# A minibinder against an NFACT RNA-binding domain-containing protein

The target, a viral metagenome protein or one domain of it, had the sequence: MPRIIQKYIDSLKVEIEYHVGQNAKDNIDILHTSRDNDIWFHIDGEASCHVIAKTNDIVTSNKKQLGHIVSQGAVLCKQFSKFKSAKDVPIVYTKVCNVTPTEKVGQVIATNTKIITI

The starting minibinder had the sequence: NVEVEDIEVKRIEDGVVLIIRFKDGNEAEVEIVGDRISVKAASRRHEDAARRVGRRVLRNMVPQ

Predicted starting complex, target first:
């Protein structure tokens, strides 16, 4: 079953719910239950947990608010990976509408991705 | 300028095809099968841009 983690984002004054997959099945399940403007996270080029920020209905007024949501999702993605103690880990992210699952469980086609390094 | 406007994803039997539409009205087609990327484009500049998109997508097709 995926982890469900609440994180308070001070700049937004709300808690943001993050879903973290614990295996390939979880990774596809959290994608299937997500909405188009949720944010998907993965470690760039590596097998890793997928993270979904449940932000579809969250309105951000500026880039700093979005940046805080993205930074927190990237931290969670790294924290629950084999790279938790590494430096300069590239985390790829995109809107869920840009993520297409394939026939291989946990494999996705992700387009329009951005990278944050933590 | 080869700025991407839109990417359509089409699954095929052994892989995926990306249909890339550029803001200048040109298109490219990127086929990804296994670890191979094949590109059809109107010019070398469009081909290079499309290949970069394809490599980015392939890099994140890692099974979990």
């Amino acid at each position: 079953m995926p982890r469900i983690i609440q994180k308070y984002i001070d700049s937004l004054k709300v808690e943001i719910e993050y879903h973290v997959g614990q295996n390939a099945k979880d990774n596809i399940d959290i994608l299937h239950t997500s909405r188009d403007n949720d944010i998907w996270f993965h470690i760039d080029g590596e097998a890793s947990c997928h993270v979904i920020a449940k932000t579809n209905d969250i309105v951000t007024s500026n880039k700093k608010q979005l940046g805080h949501i993205v930074s927190q999702g990237a931290v969670l993605c790294k924290q629950f990976s084999k790279f938790k103690s590494a430096k300069d880990v590239p985390i790829v992210y995109t809107k869920v509408c840009n993520v297409t699952p394939t026939e291989k469980v946990g494999q996705v086609i992700a387009t329009n991705t951005k990278i944050i390094t933590i | 300028n080869v700025e991407v406007e839109d990417i359509e994803v089409k699954r095929i039997e052994d892989g995926v095809v990306l249909i890339i539409r550029f803001k200048d009205g040109n298109e490219a087609e990127v086929e990804i099968v296994g670890d191979r990327i094949s590109v059809k484009a109107a010019s070398r500049r469009h081909e290079d841009a499309a290949r970069r998109v394809g490599r980015r997508v392939l890099r994140n097709m890692v099974p979990q």

The target site included strand residues H42, T100 and I109, the loop from D44 to S48, and loop residues G106, Q107 and T111 to T113. The binder faced it with its first two strands, its helix and its C-terminal tail. All structures and changes in binding described here were computed, and none was measured. Each mutant was compared with its parent, the best design up to that point.

1. R11→L, in the binder's first strand, was favored by the calculation. Arginine had hydrogen-bonded to the backbone of target P101, whereas leucine packed against T100 and T102, whose methyl groups may suit a nonpolar neighbor. Elsewhere, binder R56 exchanged its salt bridge with target D44 for hydrogen bonds to T113, and binder N60 replaced Q64 as the partner of target H42. This mutant became the parent.

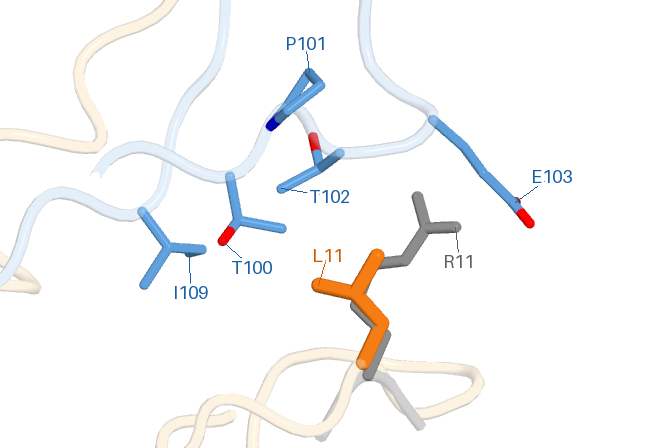
R11→L beside target T100, P101 and T102, with the old side chain gray, the new one orange and target residues blue. Only one of the repeated predictions is pictured each time, with dashes for its possible hydrogen bonds; the text goes by what most predictions agree on, which may be fewer bonds.

2. V9→K, L11→M, L18→K and M61→Q together ranked far lower, and no reliable binding mode emerged. In the parent, strand residues V9 and L18 and tail residue M61 all lay near target I109, L18 only marginally, while L11 rested on T100 and T102. Surrounding an isoleucine with charged and polar groups was plausibly costly, but no single substitution could be blamed.

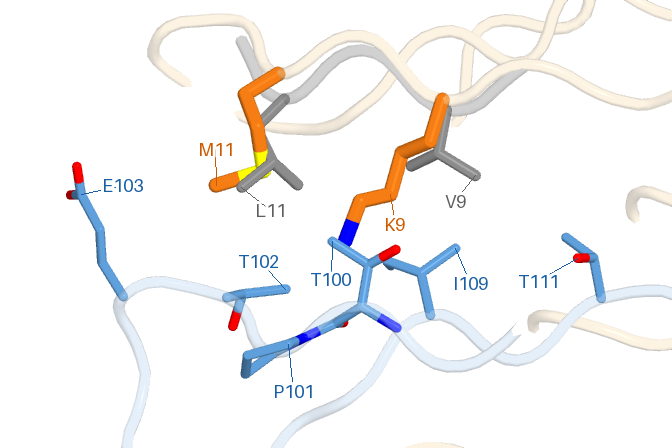
V9→K and L11→M, overlaid on the parent's pose, near target T100, T102 and I109.

3. The calculation strongly disfavored N60→F, P63→E and Q64→S, leaving the binder's placement uncertain. In the helix, N60 had hydrogen-bonded to target H42, D44 and the G45 backbone, which a phenyl ring cannot do. That loss offered a likely explanation, although the tail also changed where P63 had met target Q107 and Q64 had met A24.

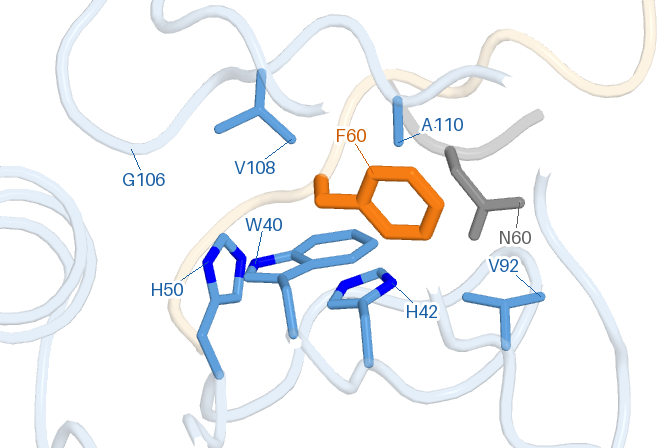
N60→F, superimposed on the parent's pose, among target W40, H42 and V92.

4. I7→V left the ranking essentially unchanged. Both β-branched side chains packed from the first strand against target T111, so isoleucine's extra carbon appeared dispensable. The parent was retained.

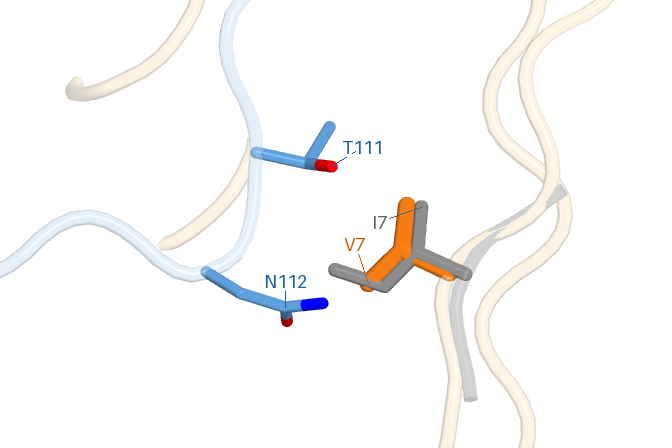
I7→V next to target T111 and N112.

5. I7→V, this time with V9→A, E27→V and K40→R, was predicted to stabilize the complex. V7 still packed on target T111 and now formed backbone hydrogen bonds to T111 and N112, while binder D6 also bonded to N112. A9 only grazed target I109 and T111, where valine had packed on T100 and I109. Binder positions 27 and 40, in the third and fourth strands, made no lasting target contact before or after. Smaller side chains may have let the first strand approach more closely, but I7→V alone had been neutral and the others were not tested singly. All four were carried forward.

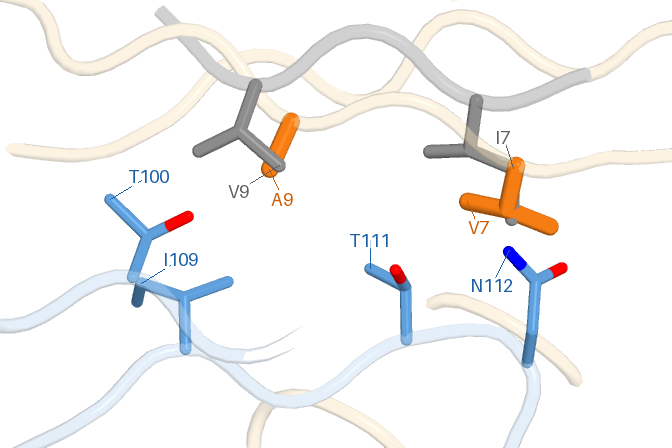
I7→V and V9→A opposite target T100, I109, T111 and N112.

6. D6→N made no appreciable difference to the calculation and was not kept. Either side chain hydrogen-bonded from the first strand to target N112, suggesting that this contact did not need a charge.

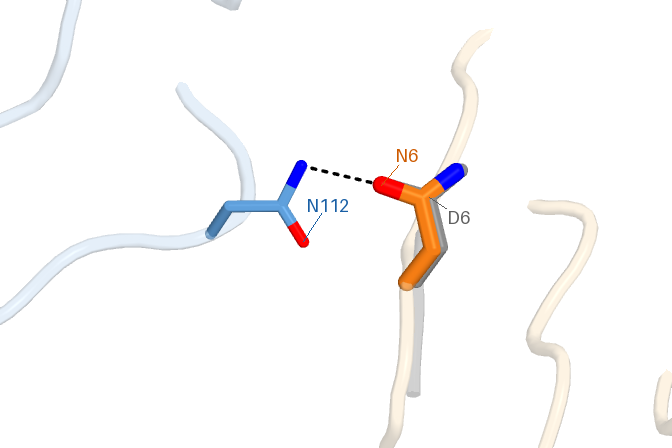
D6→N beside target N112.

7. R56→H, V57→I and N60→H in the helix, with P63→E in the tail, were predicted to destabilize the complex greatly. H56 lost the parent's contacts with target D44, again a salt bridge, and I115. H60 failed to reproduce the hydrogen bonds to D44 and G45, and the unchanged binder R59 also let go of both. I57 gained packing on target I109, and E63 gained a salt bridge with K104 and a hydrogen bond to Q107. These additions apparently could not repay the loss of the network around D44.

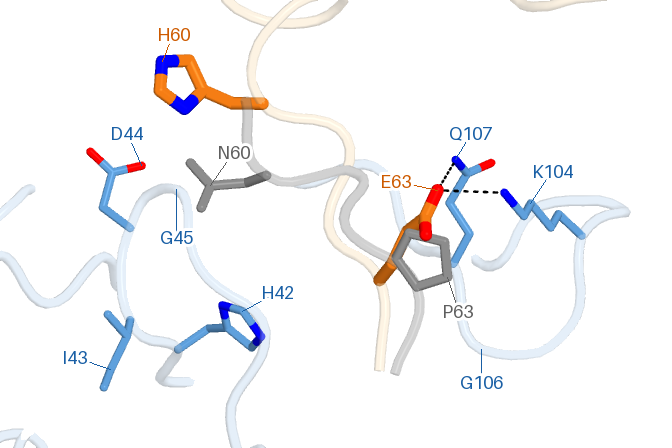
P63→E and N60→H near target D44, G45, K104 and Q107.

8. A mutant carrying L11→E, R56→F and R59→F ranked much lower and could not be placed with confidence. It removed both helix arginines that had paired with target D44 and put a carboxylate where leucine had packed on T100. Either change could have mattered, since phenylalanine cannot balance an acid and glutamate is a poor substitute for nonpolar packing.

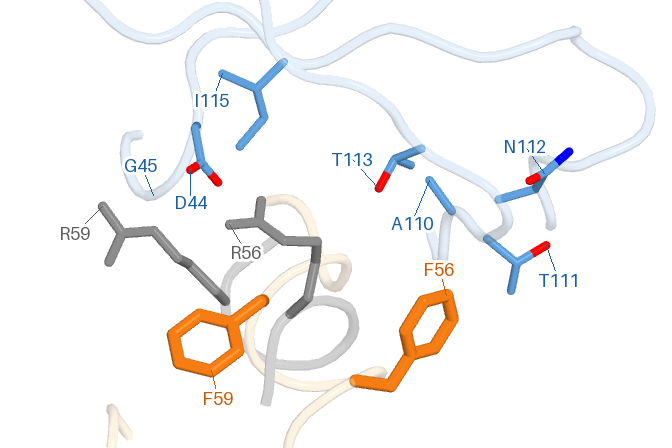
R56→F and R59→F, laid over the parent's pose, near target D44, G45 and I115.

9. R59→H, M61→L and V62→S were heavily disfavored by the calculation. H59 still packed against target D44 and G45, but the shorter, mostly neutral side chain made no salt bridge. In the tail, S62 gave up most of valine's packing along target G45 to A47. L61 kept methionine's contacts with Q107 and I109, so the more visible losses lay at positions 59 and 62.

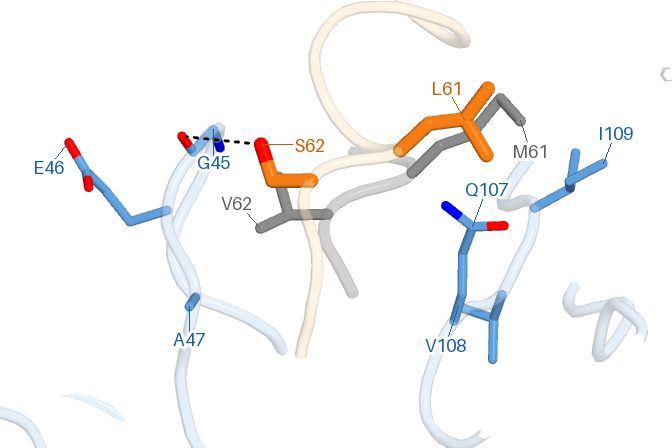
M61→L and V62→S alongside target G45 to A47 and Q107 to I109.

10. The combination of D6→E, R56→Q, M61→Q and V62→I ranked far below the parent. E6 lost the hydrogen bond to target N112, and neighboring V7 lost its backbone bond to T111. Q56 reduced the salt bridge with D44 to a hydrogen bond and no longer packed on I115. Q61 and I62 kept their predecessors' partners, although Q61 brought a polar amide to target I109. The penalty may have accumulated from several weakened contacts.

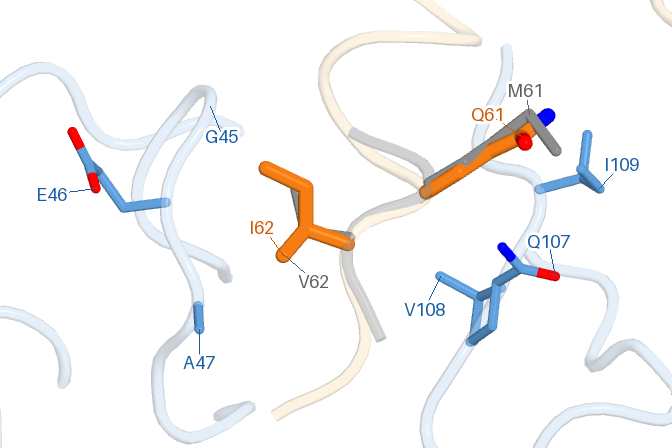
V62→I and M61→Q facing target G45 to A47, Q107 and I109.

11. V16→H, in the second strand, was predicted to destabilize the complex. Histidine kept valine's contact with target I109 and also reached T102, but binder L11 lost its packing on T100, R59 its packing on D44, and Q64 its bond to the S48 backbone. The larger, more polar ring probably disturbed the surrounding fit.

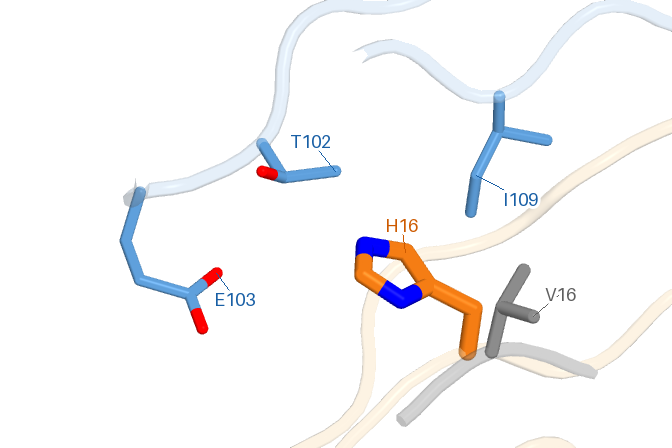
V16→H near target T102 and I109.

12. D6→N, R55→E and Q64→S together ranked higher. The terminal glutamine had packed on target A24 and G106 and bonded to N27 and the S48 backbone. Serine kept the S48 bond, packed on A47, and used its own backbone to bond to N27 and G106. Binder N60 also regained target H42. N6 still bonded to N112, as in the neutral mutant 6, and helix position 55 had no persistent target contact. A better-seated terminus was therefore a reasonable explanation, though an effect of the charge reversal at 55 was not excluded, and S64 had not rescued mutant 3. This became the new parent.

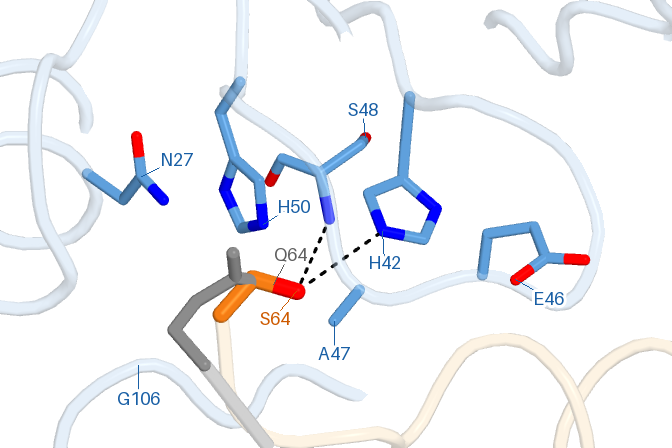
Q64→S among target N27, A47, S48 and G106.

13. M61→F alone was strongly disfavored by the calculation. The ring preserved the contacts with target Q107 and I109 and added T102. However, binder S64 lost its packing on A47 and its backbone bonds to N27 and G106, holding N27 through its side chain instead. A rigid aromatic group seemingly shifted the tail from the position that flexible methionine allowed.

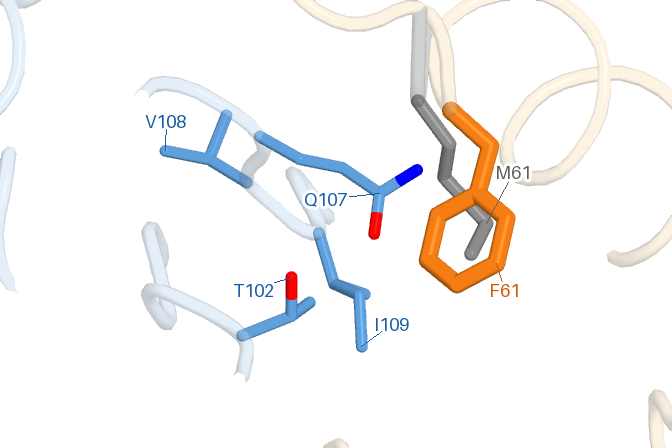
M61→F against target T102, Q107 and I109.

14. R59→D, M61→S and P63→V were predicted to be highly destabilizing. D59 forfeited the salt bridge and brought a like charge toward target D44, although binder R56 took up that pairing. S61 kept the backbone bond to Q107 but no longer reached I109. V63 added G106 to proline's contact with Q107, which evidently did not compensate.

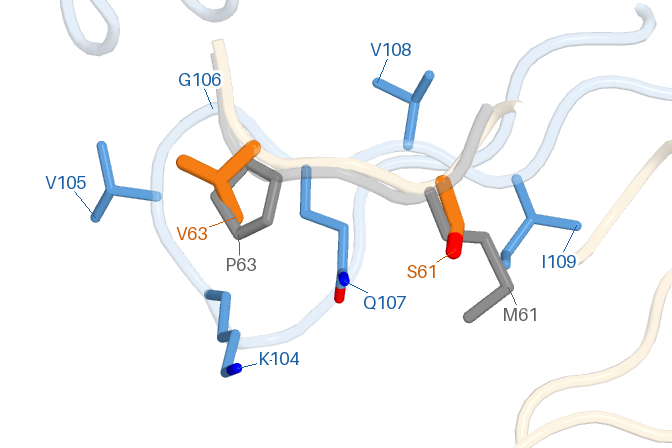
P63→V and M61→S along target G106, Q107 and I109.

15. With V7→I, N60→R, M61→R and S64→Q, the ranking fell sharply and no dependable complex was modelled. Positions 7 and 64 merely reverted to residues tolerated earlier. Suspicion thus fell mainly on the arginines, one replacing the compact amide at target H42, D44 and G45, the other placing a charge by I109.

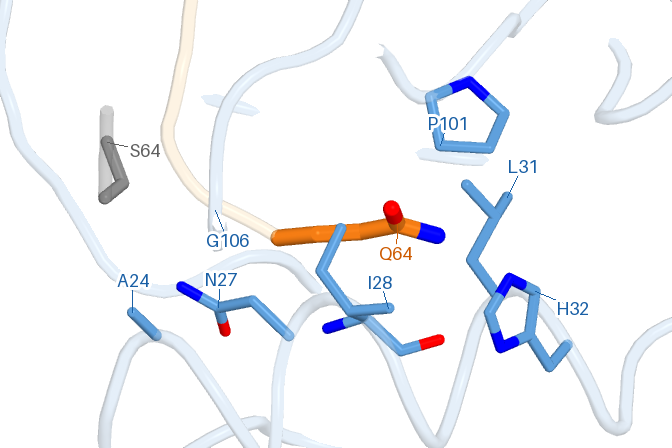
S64→Q, overlaid on the parent's pose, near target A24, N27 and G106.

16. A9→E, V57→I, R59→Q and P63→V ranked far lower, without a well-defined binding mode. Q59 removed the charge that had paired with target D44, and E9 introduced an acid near I109 and T111. V57 had only brushed target I109 to T111, and P63 had packed on Q107. The individual costs could not be separated.

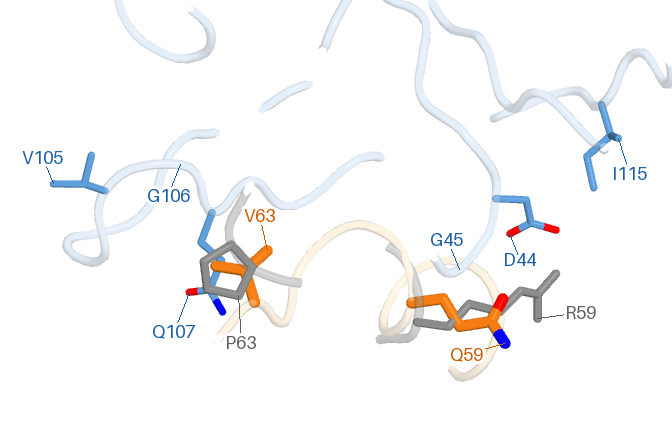
P63→V and R59→Q, superimposed on the parent's pose, near target D44, G45, G106 and Q107.

Mutant 12 was the best design overall, ranking far above the start with a confidently predicted interface. It carried D6→N, I7→V, V9→A, R11→L, E27→V, K40→R, R55→E and Q64→S.

Its sequence was: NVEVENVEAKLIEDGVVLIIRFKDGNVAEVEIVGDRISVRAASRRHEDAARRVGERVLRNMVPS

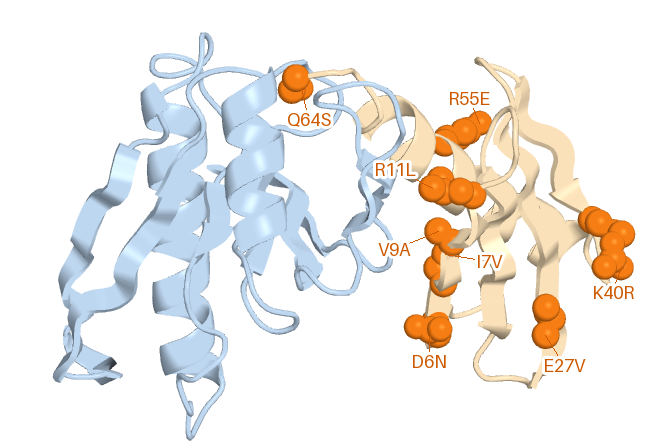
The final complex, with the target pale blue, the binder pale orange and side chains that differ from the start as orange spheres.

The predictions favored a binder that met target D44 and its neighbors with R59 and the compact hydrogen-bonding N60, supported by R56 at D44 or T113 and I115. Every mutant altering these positions ranked far lower, though always alongside other substitutions. The target surface at T100 and I109 suited moderately sized nonpolar side chains: L11, V16 and the flexible M61. The first strand fared well with a short acid or amide at 6, valine at 7 and alanine at 9, its backbone bonded to target T111 and N112. The preferred tail kept V62 on target A47 and P63 on Q107, and ended in a small serine whose backbone engaged N27 and G106. The calculations argued against rings at binder positions 16 and 61 and, less directly, against charges near target I109 or any new contact gained at the expense of the network around D44.